Mutations in a minibinder against a Bacillota PAS domain protein

The surface covered by this binder was a polar stretch of loops and neighbouring helices, rich in asparagine, lysine and arginine. It belonged to our target, a PAS domain-containing protein from Bacillota. All the structures here were predicted, and every verdict on binding was computed from them rather than measured.

The target sequence was: MQITKEILYGILDAYVYEIIFVDRNHTVCYMNKTAKQRYGDRVQVGKSLFNCHNKNSKEKIEEFLRRADAGENEMFEILNEKTGEREFFVPVRNSDGDVIGYYERHEVSWTKDTPHIPIYEYWKNKQ

The starting binder, 83 residues long, was: GKLDRELAKIKVLIRQWAAEFNRLNKGNPKATADDLNEYVFERADLHIASIAKQYTGDELEAMYAFVNAQLEILEKEYEAAHA

Predicted structure:
């Protein structure tokens, strides 16, 4: 079986965290299933990501892109101490290494006290 | 209209959240206008999310634009008061 676009979209939709791909002009180009469920009312393909961000978030994204153009592959942005989520901006590069866009990725910092439940149910309860 | 009434409500909430921030940070020399922005924006974002299904995407975009415009005013007021 060769990798197809259908398989790739299936993999992205199976991912329990949101994936929102944004181009260099900050236009949202793609949202996986989780992203649509969490943010689909406020974030839409074809619109600027910045429409629902404050000045500080815009400045952080611009600094991230400067660092990505200089060769950094990921920037840890914040740890949400209340939820344990870590946020990363991740550059997307073409075969020449040029940054063509970015996405945001989340990780949960698991501890012994973290509930042992399906992650999708975890997010439903936190909203 | 419905959107205009919501923007009026958001303006009141923004001023209440800014006053709350100022009370919580009275005498805190490390508090900045950027901290005020984050405090108010986080709360405005949660409010907009709570009503998002009642409005179109364009209306929600207008709400965020309004919030950011109000925050620019509040940041300048904060900086002037703490110059």

The binder's second helix ran from the target's Asn56, past His53 and Asn54, to Asp41 and Arg42. Its third helix lay against the target's Asn51 and Cys52, with salt bridges to Lys47 and Lys55. Each design made one mutation in the current lead, meaning the best binder so far.

We began with Phe41Val in the second helix, and the model suggested that it left affinity far lower than before. The phenylalanine ring had rested against the target's His53 and Asn54. With the smaller, branched valine, the binder could not be placed reliably, so the starting design remained the current lead.

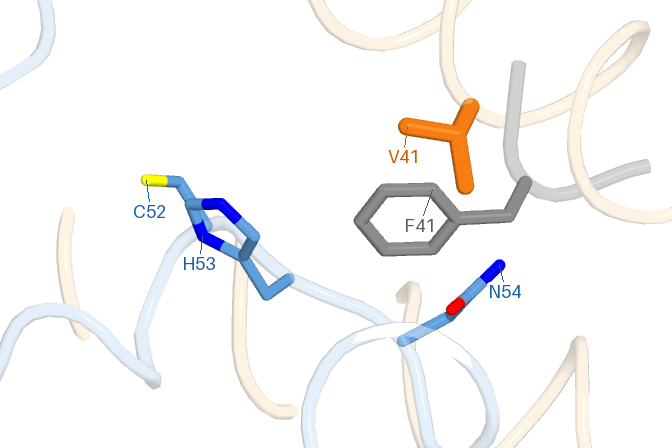
Phe41Val is shown with the old side chain in gray, the new one in orange, and target residues Cys52, His53 and Asn54 in blue. Each close-up shows one of several predicted models, with close polar atoms joined by dashes; the discussion ignores those that don't recur across predictions.

Phe41Gly was predicted to make the binder hold the target far less well, and was set aside. Again no dependable arrangement emerged. Glycine offered nothing to replace the ring against the target's His53 and Asn54, and may also have loosened the helix.

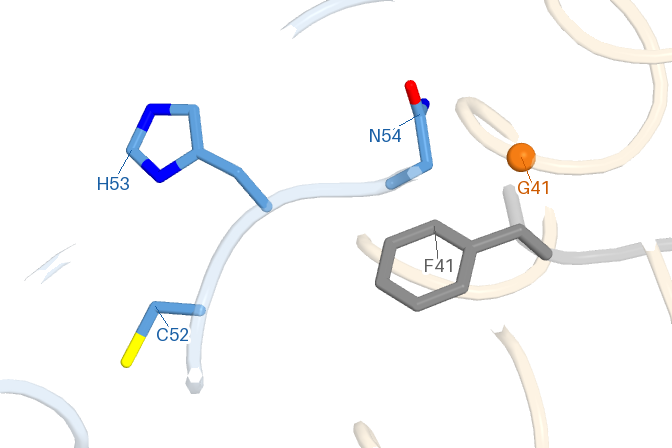
Phe41Gly is shown beside target Cys52, His53 and Asn54.

The Phe41Pro mutant looked like a long step backward in the prediction, with no convincing placement on the target. Proline tends to disrupt helices, but the loss common to valine, glycine and proline was the aromatic ring, which was probably the main cost. Phenylalanine stayed.

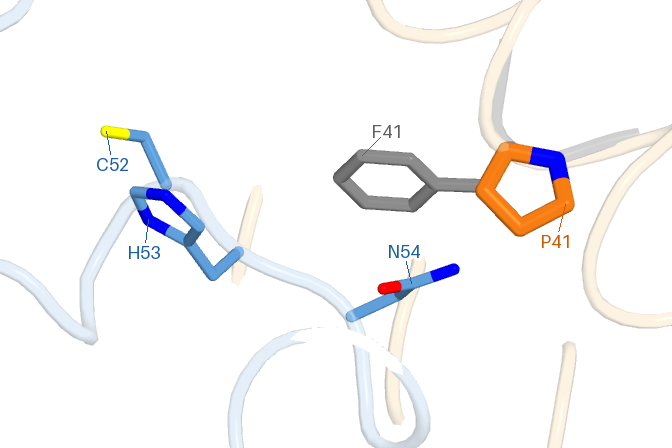
Phe41Pro is laid onto the earlier design's pose, beside target Cys52, His53 and Asn54.

The Leu60Ile variant, in the third helix, was set against the current lead, and its computed binding was about the same. Leucine had only grazed the target's Asp41 and Arg42, and isoleucine made no lasting contact. Exchanging similar hydrophobic residues apparently disturbed little, and leucine was retained.

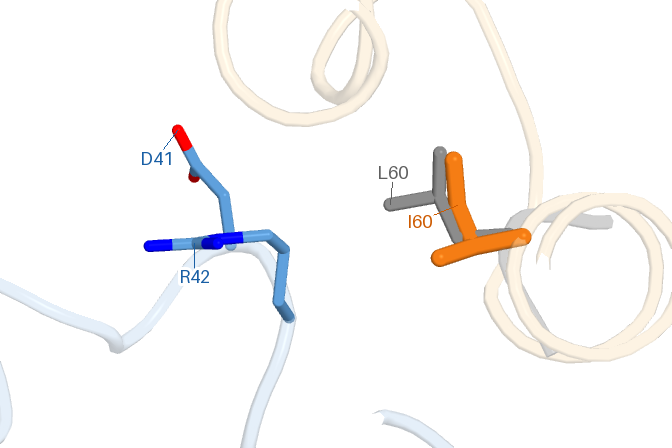
Leu60Ile is shown beside target Asp41 and Arg42.

With Glu61Asn, the modelled complex stayed about as strong as before. This third-helix glutamate had formed a salt bridge to the target's Lys47 and a hydrogen bond to its Asn51. Asparagine kept only the packing against Asn51, suggesting that those polar links added little. The mutation was not carried forward.

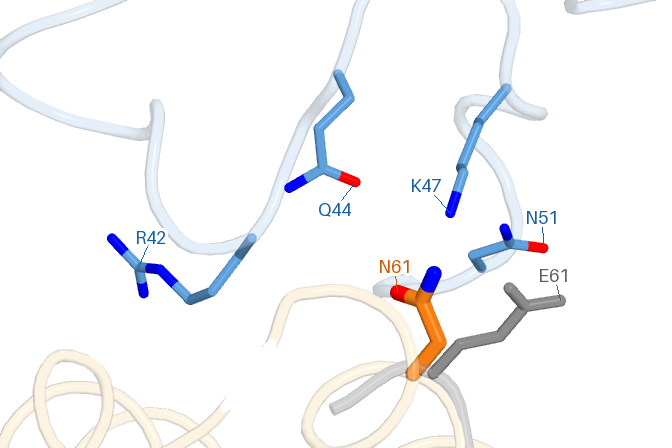
Glu61Asn is shown with target Arg42, Gln44, Lys47 and Asn51.

For Asp34Tyr, in the second helix, the model suggested far higher affinity than before. The salt bridge to the target's Lys55 disappeared, while the backbone hydrogen bond to its Asn56 survived and tyrosine now packed against that asparagine. A broad ring against the amide may have been worth more than the charge pair. This design became the current lead.

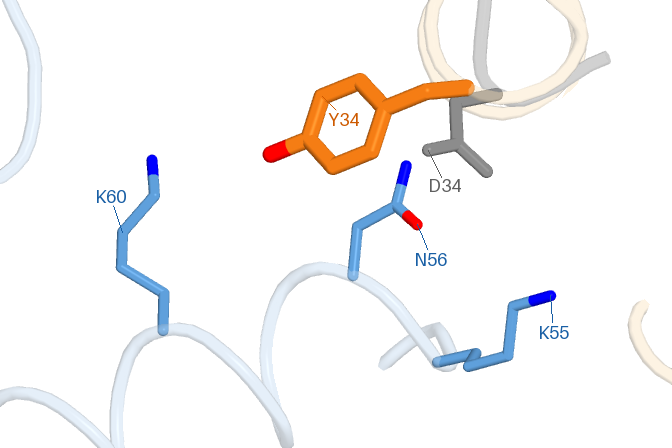
Asp34Tyr is shown with target Lys55, Asn56 and Lys60.

Leu60Asp made the binder bind worse in the prediction, and was dropped. In the current lead, leucine lay against the target's Asp41, whereas aspartate merely brushed its Arg42. Since isoleucine had been tolerated without steady contact, the likely cost was lost hydrophobic character or a negative charge near the target's Asp41.

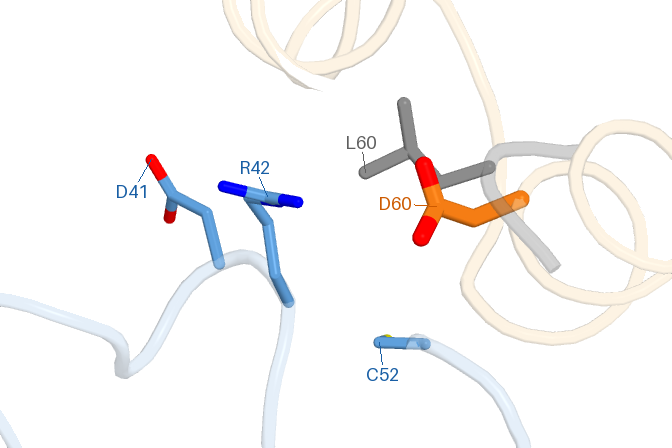
Leu60Asp is shown with target Asp41, Arg42 and Cys52.

The Tyr34Thr mutant, honestly, looked like a large setback for predicted binding. Threonine scarcely reached the target's Asn56, losing both the packing and the backbone hydrogen bond. A hydroxyl on a short, branched side chain was apparently no substitute for tyrosine, which stayed.

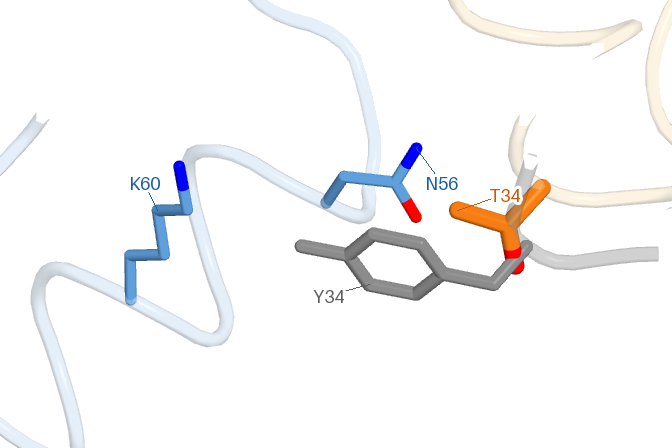
Tyr34Thr is shown beside target Asn56 and Lys60.

When Asp45Trp, in the second helix, was compared with the current lead, its computed binding was far inferior. Aspartate had formed a salt bridge with the target's Arg42. Tryptophan instead leaned on that arginine and the target's Tyr39, while the binder's Ala49 and Tyr64 gained contact with target Arg42 and Asn51, respectively. The extra packing seemingly could not repay the lost charge pair, and aspartate was kept.

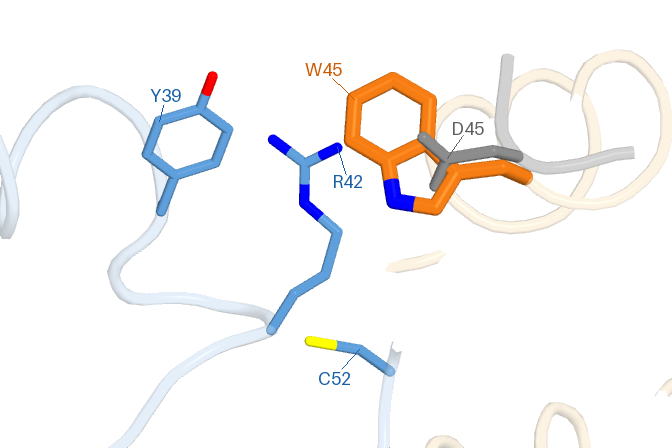
Asp45Trp is shown with target Tyr39, Arg42 and Cys52.

Owing to Glu38His, the modelled complex weakened sharply. This second-helix glutamate had hydrogen-bonded to the target's Asn54 and Asn56 and packed against the latter. With histidine, the binder had no reliable position, perhaps because the ring could not accept hydrogen bonds as the carboxylate had. The current lead stood.

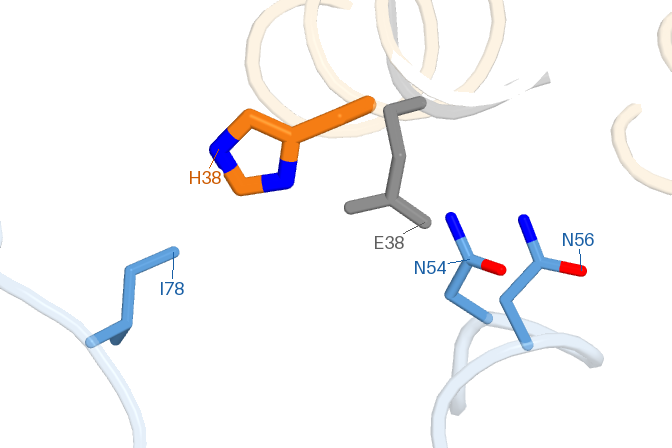
Glu38His is shown with target Asn54, Asn56 and Ile78.

The model suggested that Tyr34Phe left affinity lower than before. Phenylalanine preserved the backbone hydrogen bond and packing with the target's Asn56 and also reached its Lys60, while the binder's Asn68 gained contact with target Asn54. These contacts did not explain the decline, although the comparison implied some value in tyrosine's hydroxyl. Tyrosine remained.

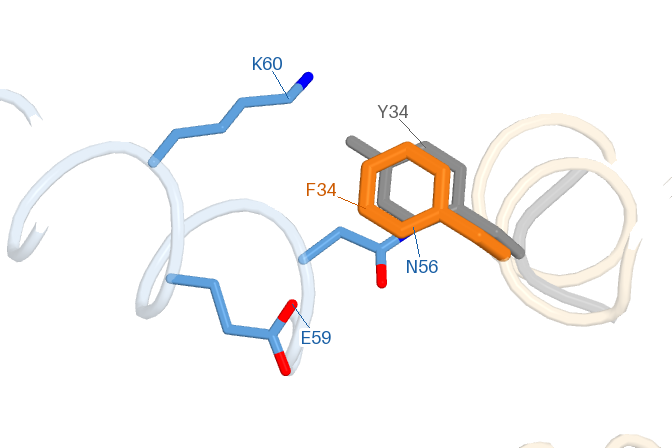
Tyr34Phe is shown with target Asn56, Glu59 and Lys60.

Gly57Val, in the third helix, was predicted to make binding worse, and was not kept. Glycine had lightly touched the target's Asp41 and Gln44, while valine pressed against its Gln44 and Lys47. The added contact did not account for the loss, though a branched residue may have strained a backbone suited to glycine.

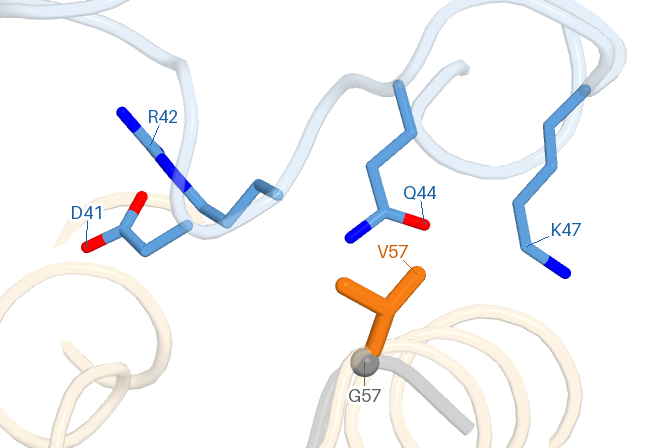
Gly57Val is shown with target Asp41, Arg42, Gln44 and Lys47.

The Glu38Asp mutant looked like an improvement in the prediction, and became the current lead, carrying Tyr34 with it. Aspartate kept the hydrogen bonds to the target's Asn54 and Asn56 and the packing against Asn56, so the contacts alone gave no explanation. Possibly the shorter side chain presented the same carboxylate with less flexibility to lose on binding.

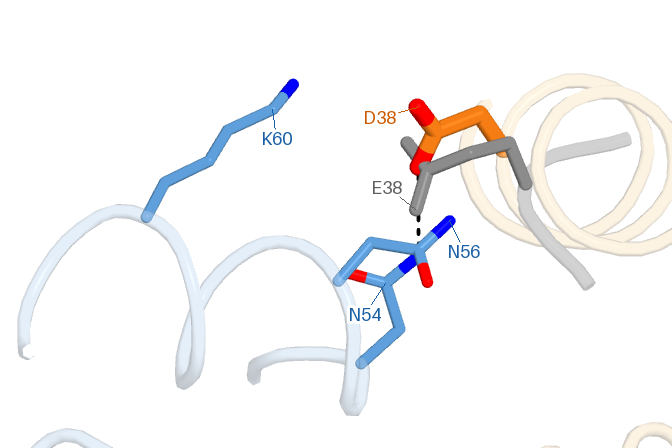
Glu38Asp is shown with target Asn54, Asn56 and Lys60.

Phe41Val was then made in this new lead and set against it, and its computed binding was far inferior. Without the ring against the target's His53 and Asn54, the binder's placement again became uncertain. The binder's Tyr34 and Asp38 apparently could not compensate, so phenylalanine stayed.

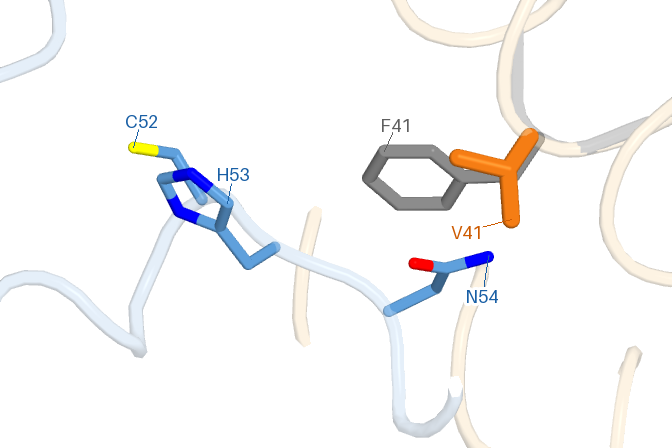
Phe41Val is overlaid on the earlier design's pose, with target Cys52, His53 and Asn54.

Owing to Ala52Gln, in the second helix, the modelled complex strengthened. Alanine had sat against the target's Asp41, whereas glutamine packed against its Arg42. A longer, neutral but polar side chain plausibly suited the flank of that arginine. This design became the current lead.

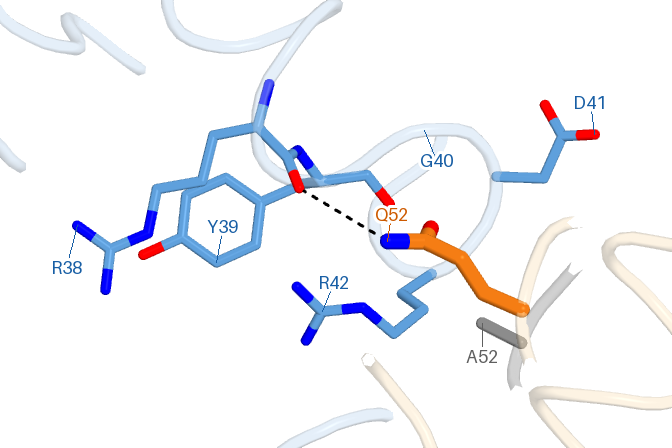
Ala52Gln is shown with target Arg38, Tyr39, Gly40, Asp41 and Arg42.

For Asn37Thr, also in the second helix, the model suggested far lower affinity than before. Asparagine had hydrogen-bonded to the target's Asn54 and rested against its Asn56. Threonine made only a hydrogen bond to Asn56, suggesting that the reach to Asn54 mattered. The mutation was discarded.

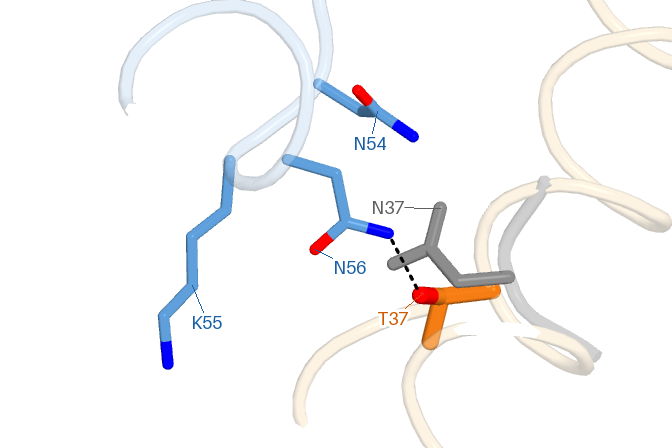
Asn37Thr is shown with target Asn54, Lys55 and Asn56.

The best design overall was Asp34Tyr + Glu38Asp + Ala52Gln, with a confidently modelled interface and far better predicted binding than the start. Its sequence was: GKLDRELAKIKVLIRQWAAEFNRLNKGNPKATAYDLNDYVFERADLHIASIQKQYTGDELEAMYAFVNAQLEILEKEYEAAHA

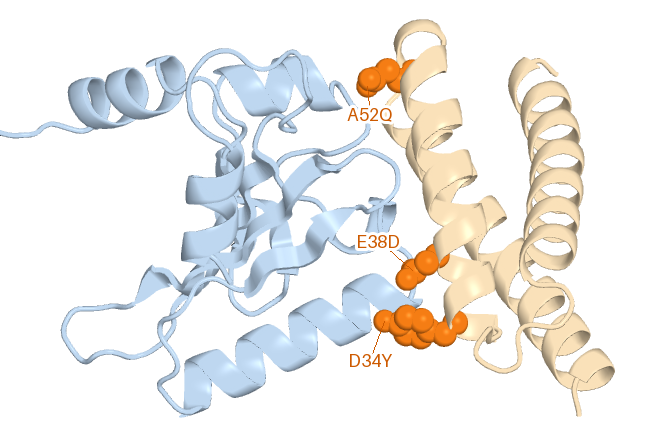
The whole final complex is shown with the target in pale blue, the binder in pale orange, and side chains that differ from the start as orange spheres.

Taken together, the predictions favored an interface carried by the binder's second helix. Facing the target's His53, Asn54 and Asn56, they preferred tyrosine at binder position 34, asparagine at 37, a carboxylate at 38, ideally aspartate, and phenylalanine at 41. Around the target's Arg42, they favored aspartate at binder position 45 to pair with the charge and glutamine at 52 to pack alongside.

The third helix appeared more forgiving, accepting isoleucine at 60 and asparagine at 61, though aspartate at 60 and valine at 57 were disfavored. The changes most worth avoiding, by these predictions, were removing the ring at 34 or 41, putting threonine at 37 or histidine at 38, and trading the charge at 45 for aromatic bulk.